Mutational analysis of a minibinder against a Pseudomonadota N-acetyltransferase

The surface covered by the binder on this Pseudomonadota N-acetyltransferase comprised a loop and strand near the amino terminus, one face of a neighbouring helix, and part of the carboxy-terminal tail. The binder, 78 residues long, met it mainly through three strands, with further contacts from its helices and loops. All structures and binding effects described here were computed, not measured.

Target sequence: MQTDAPLNGLIIRRAIADDGDSVKTIVDAAYSMYIERLGMLPNAMRSDYGALAESGNLYVLCDEQTILGAVLLTQKDDSIMVSNLVVHPDDQGKGYGRELMLFAESLAHELRLGAITLFTNELMHENIRLYSKTGFIETHRKTEGDFNRVYFRKSLNSPTFAFSEAPRN

Starting binder sequence: MTEEEKIEIARKLYEELKKEVKKLPIKGRIKMYLTIGPSGSFFLLIKIDDEIDEVIASNEIENLRKQAKKYLERKAKQ

Each variant was made from the baseline, the best design up to that point, and compared with it. All mutations were in the binder.

The first variant, N59→G, was a far better predicted binder than the starting design. In the loop after the third strand, asparagine had rested against target L7 and N8. Glycine instead formed a backbone-to-backbone hydrogen bond with N8, and binder S58 also bonded to the N8 backbone, although binder E60 lost its bond to target G9. Glycine's conformational freedom probably let the two loops meet more closely. This variant became the baseline.

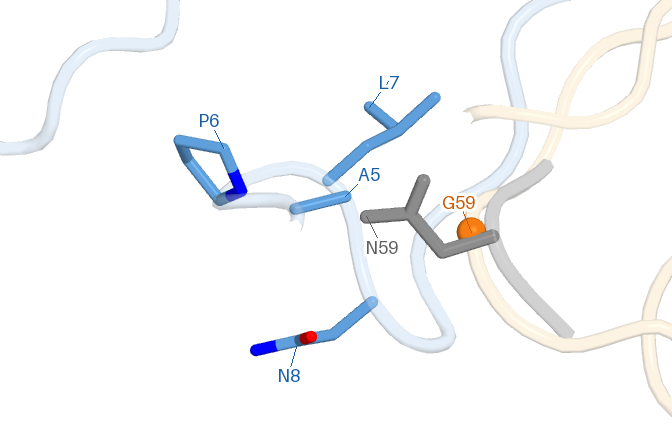
The N59→G mutation, with the old side chain in gray, the new residue in orange, and target A5, P6, L7 and N8 in blue. In every panel, a dashed line is a polar contact in that particular model; the text follows the consensus of the predictions, so the two can differ.

Y33→I, in the first strand, left predicted binding about the same. Tyrosine had lain against S164 in the target's tail, whereas isoleucine only grazed target E110, suggesting that the aromatic ring contributed little. The baseline was retained.

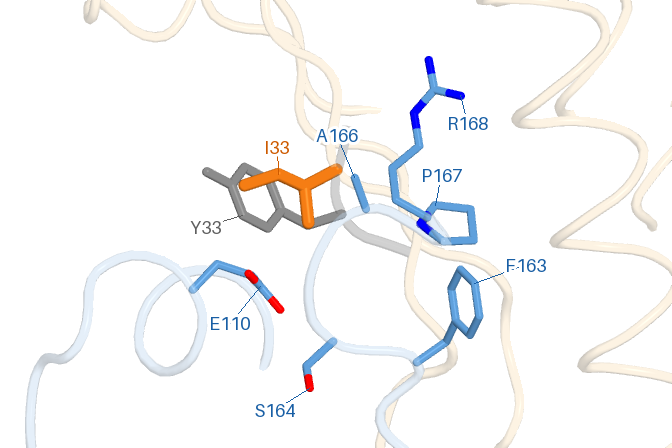
Y33→I with target E110 and tail residues including F163 and S164.

I56→T, in the third strand, was predicted to impair binding. Isoleucine had packed against target I11, but threonine made only marginal contact with I11 and I12, and the hydrogen bond from binder E54 to the backbone of target R14 disappeared. Both side chains are branched and suit a strand, so the loss probably reflected threonine's smaller, more polar surface. I56 was kept.

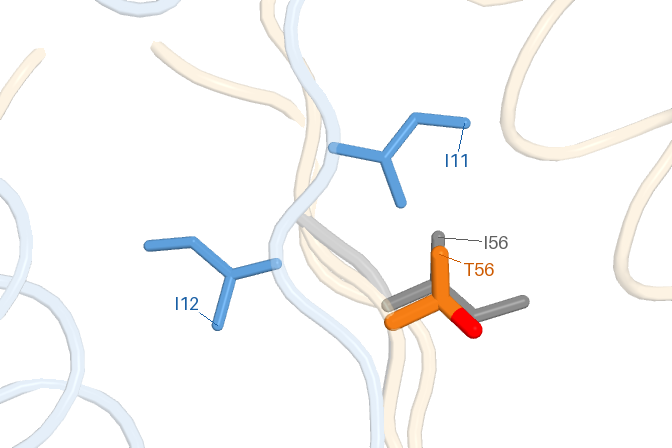
I56→T beside target I11 and I12.

F43→Y, in the second strand, made the design far less likely to bind, by the model. Phenylalanine had sat against F103, S106, L107 and E110 on the target helix. With tyrosine the binder shifted, and the ring exchanged L107 and E110 for target F161 and F163. The added hydroxyl may have been hard to accommodate on this largely nonpolar patch. The mutation was discarded.

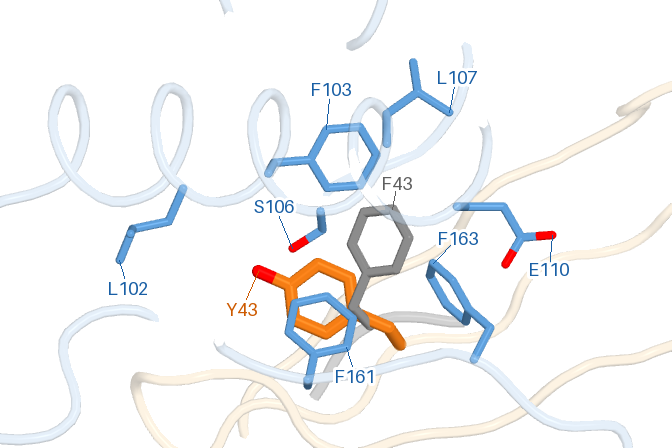
F43→Y among target residues including F103, S106, L107, E110, F161 and F163.

The variant combining A57→V and G59→N was a far poorer predicted binder. In the baseline, third-strand A57 paired its backbone with target I12 and touched target F103, while G59 bonded to target N8. The variant could not be placed reliably on the target, so its contacts were unknown. Restoring asparagine reversed the earlier favourable change, and valine may also have crowded the strand pairing. Neither mutation was carried forward.

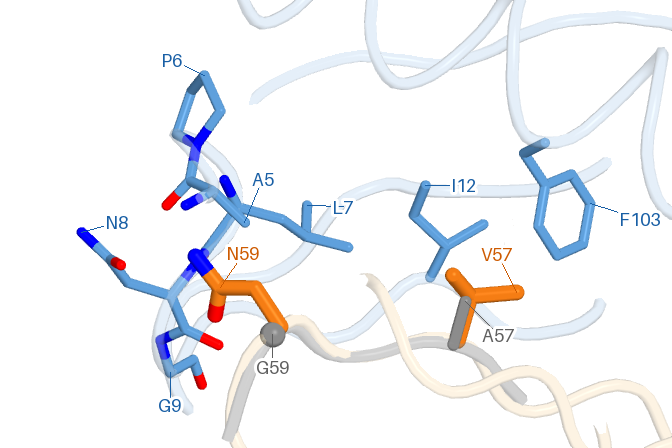
A57→V and G59→N laid onto the earlier design's pose, near target L7, N8, I12 and F103.

Together, G59→Q and E60→Y were predicted to impair binding severely. Both original loop residues had made backbone hydrogen bonds with target N8, and E60 had also leaned on target N8 and G9. No dependable arrangement of the complex emerged for this variant. The result was consistent with a need for glycine at position 59, although the tyrosine's effect could not be separated. The baseline stood.

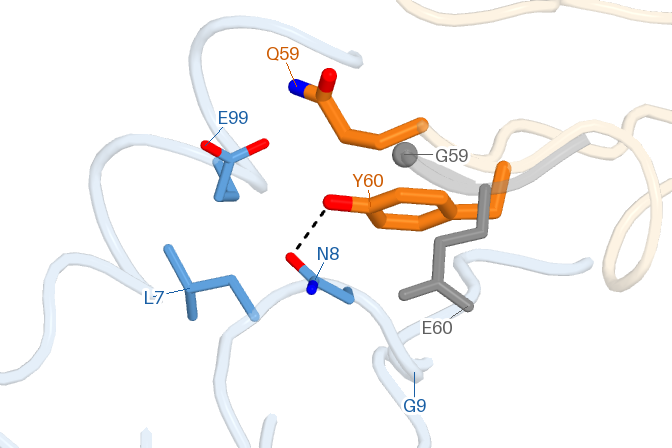
G59→Q and E60→Y with target L7, N8, G9 and E99.

V55→I, in the third strand, gave a poorer predicted binder. Valine had contacted target Y59 and F103. Isoleucine kept both, reached target L107 and made a backbone hydrogen bond with target R14, while the adjacent binder I56 lost its contact with target I11. The extra bulk may have disturbed the strand's fit, but the contacts, mostly gains, did not readily explain the outcome. Valine was retained.

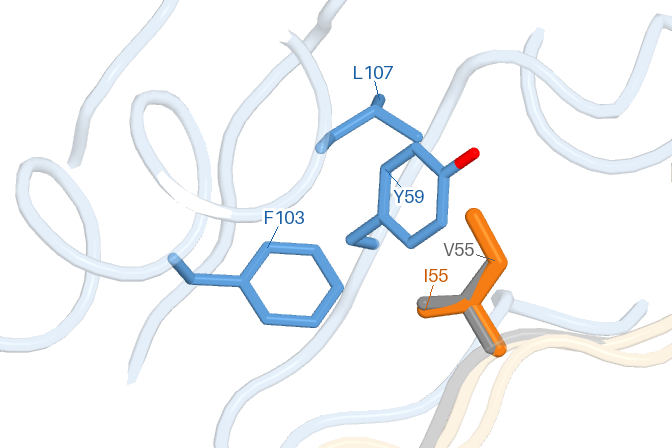
V55→I with target Y59, F103 and L107.

P38→V, in the loop after the first strand, made the design far more likely to bind, by the model. Proline had only brushed target S106. Valine packed against L102, E105 and S106 of the target helix and made a hydrogen bond to S106 through its backbone, while binder S39 gained contact with L102. Replacing proline frees a backbone amide and relaxes the chain's geometry, which plausibly allowed the loop to settle onto the helix. This variant, which also carried G59, became the baseline.

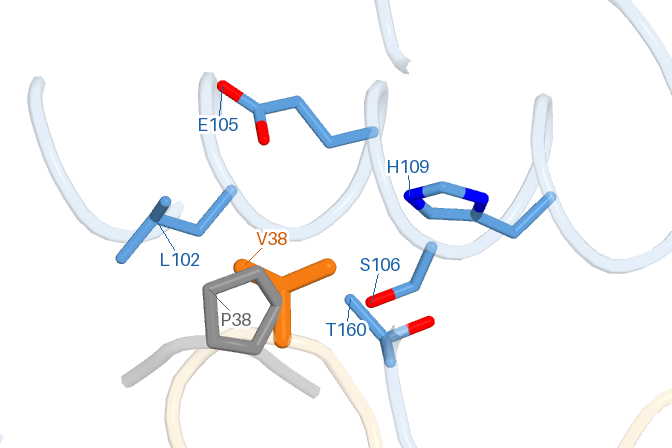
P38→V with target L102, E105, S106, H109 and T160.

I52→V, in the third strand, made no appreciable difference to predicted binding. The shorter side chain lost contact with target L111, but the hydrogen bond from its backbone to target R14 persisted. The L111 contact therefore seemed dispensable. The baseline kept isoleucine.

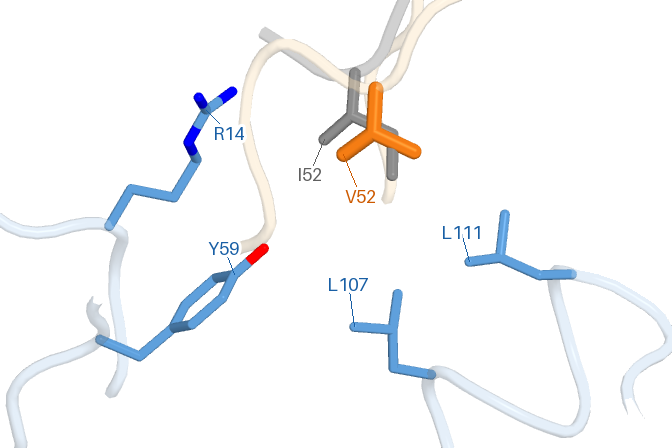
I52→V near target R14, Y59, L107 and L111.

The combination of I7→L and E60→S was predicted to improve binding. In the first helix, isoleucine had touched target F161, whereas leucine lay against target F163. In the loop, serine preserved the backbone bond to target N8 but gave up glutamate's packing against target N8 and G9. Leucine may have fitted the aromatic tail better, or a small uncharged residue may have suited the loop, but neither mutation was tested alone. Both entered the baseline.

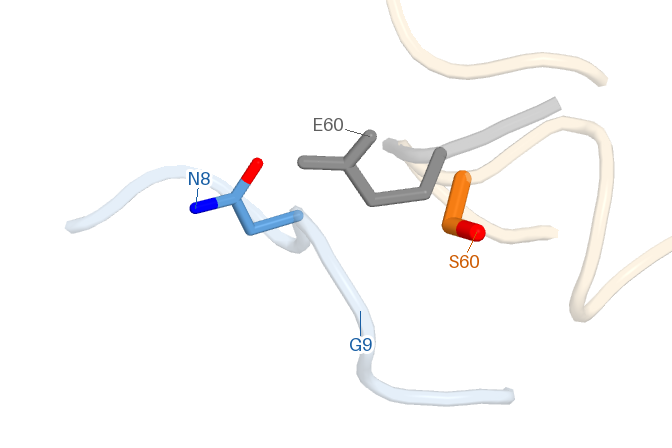
E60→S beside target N8 and G9.

G37→L, at the end of the first strand, produced a far poorer predicted binder. Leucine, like glycine, scarcely reached target S106. The neighbouring binder V38, however, lost its packing against target E105 and S106 along with its hydrogen bond to S106. Glycine probably provided the room or backbone shape that held V38 against the helix, and it was retained.

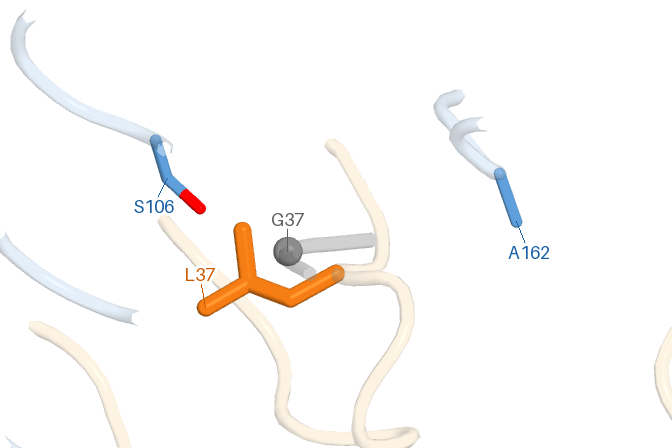
G37→L with target S106 and A162.

With R11→K, in the first helix, the design was about as likely to bind as the baseline, by the model. Lysine rested on target F163, which arginine had barely reached, and binder T35 and S41 gained hydrogen bonds to the backbones of target F161 and P6, respectively. The exchange preserved the positive charge, and the added contacts apparently counted for little. It was not adopted.

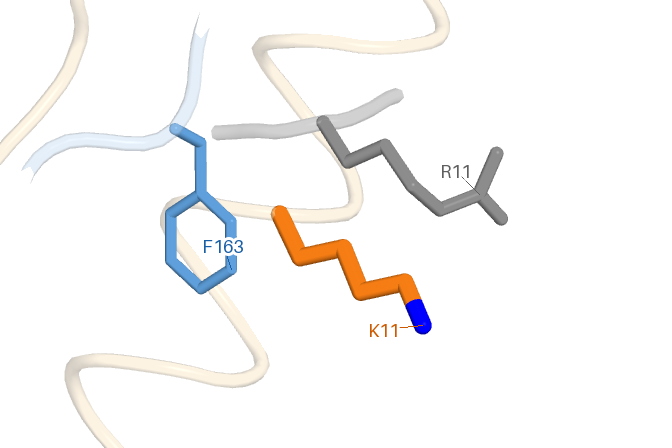
R11→K beside target F163.

Y14→R, further along that helix, left predicted binding essentially unchanged. Tyrosine had made only glancing contact with target F163 in this baseline, while arginine lay against the target's terminal N169 and bonded to its backbone. Chain ends are often mobile, which might explain why this brought no advantage. Tyrosine stayed.

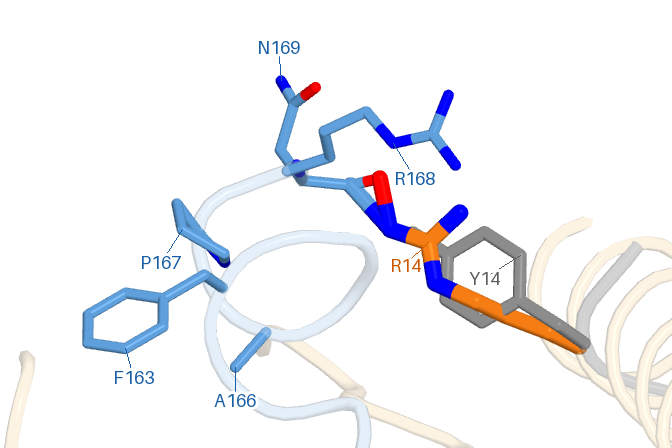
Y14→R with target F163, A166, P167, R168 and N169.

V38→I was predicted neither to improve nor to impair binding appreciably. Isoleucine maintained this loop residue's contacts with target E105 and S106, including the hydrogen bond, and extended to target H109. Either branched side chain seemed sufficient, with little to gain from the longer reach. Valine remained in the baseline.

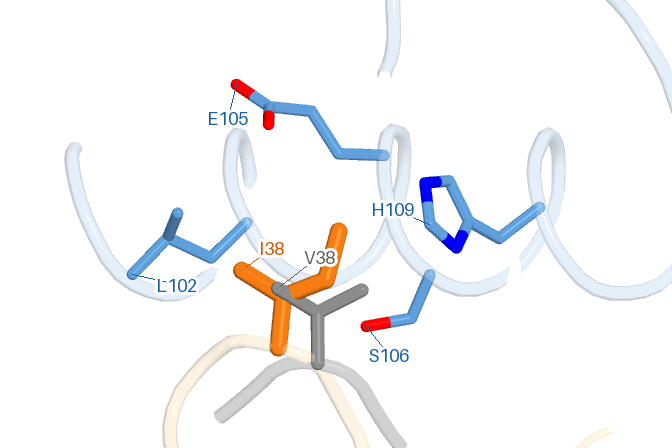
V38→I with target L102, E105, S106 and H109.

A10→V, in the first helix, gave a comparable predicted binder. Valine packed against target F163, which alanine had only skimmed, but more nonpolar contact with the tail appeared to add little. The mutation was not carried forward.

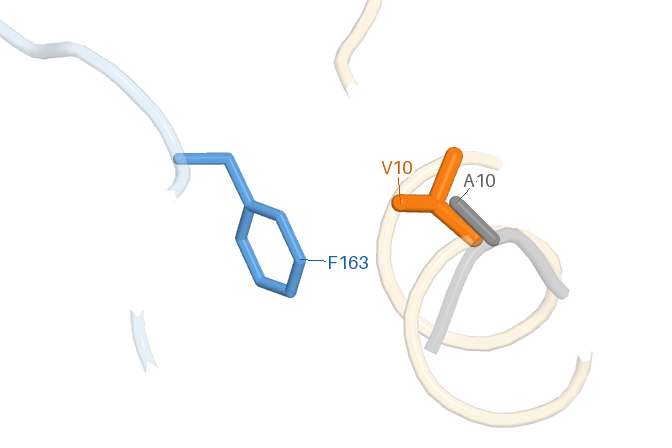
A10→V beside target F163.

The best design overall thus carried I7→L, P38→V, N59→G and E60→S. It was a far better predicted binder than the starting design, and its interface was modelled with confidence.

Final binder sequence: MTEEEKLEIARKLYEELKKEVKKLPIKGRIKMYLTIGVSGSFFLLIKIDDEIDEVIASGSIENLRKQAKKYLERKAKQ

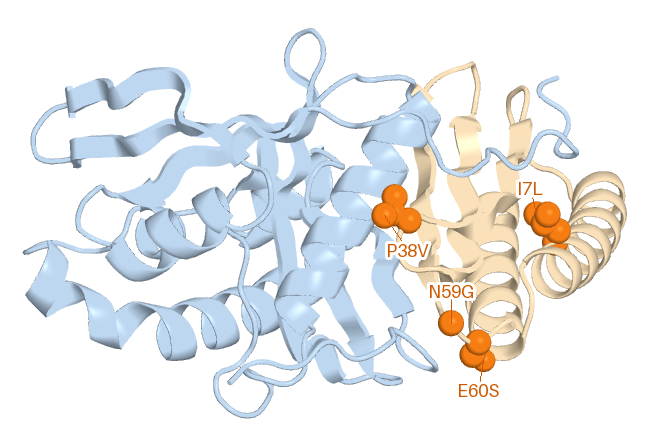
The whole final complex, with the target in pale blue, the binder in pale orange, and side chains that differ from the start as orange spheres.

Taken together, the predictions favoured a binder whose third strand and following loop ran closely along the target's amino-terminal segment, with backbone-mediated hydrogen bonds to target N8, L10, I12 and R14. Along this stretch of the binder they preferred glycine at 59, isoleucine at 56 against target I11, and valine at 55 against target Y59 and F103. Against the target helix they favoured phenylalanine at binder position 43 and a branched nonpolar residue, valine or isoleucine, at 38, preceded by glycine. Binder L7 and S60 were favoured as a pair, whereas single changes facing the target's tail, at binder positions 10, 11, 14 and 33, made little difference.

The predictions argued against proline at 38, a bulky residue at 37, a hydroxyl on the ring at 43, a larger side chain at 55, a smaller polar one at 56, and giving up glycine at 59. Valine at 57 and tyrosine at 60 were suspect, although each was tested only alongside another mutation. Close backbone approach and nonpolar side chains of fitting size appeared to matter more to predicted binding than simply adding contacts.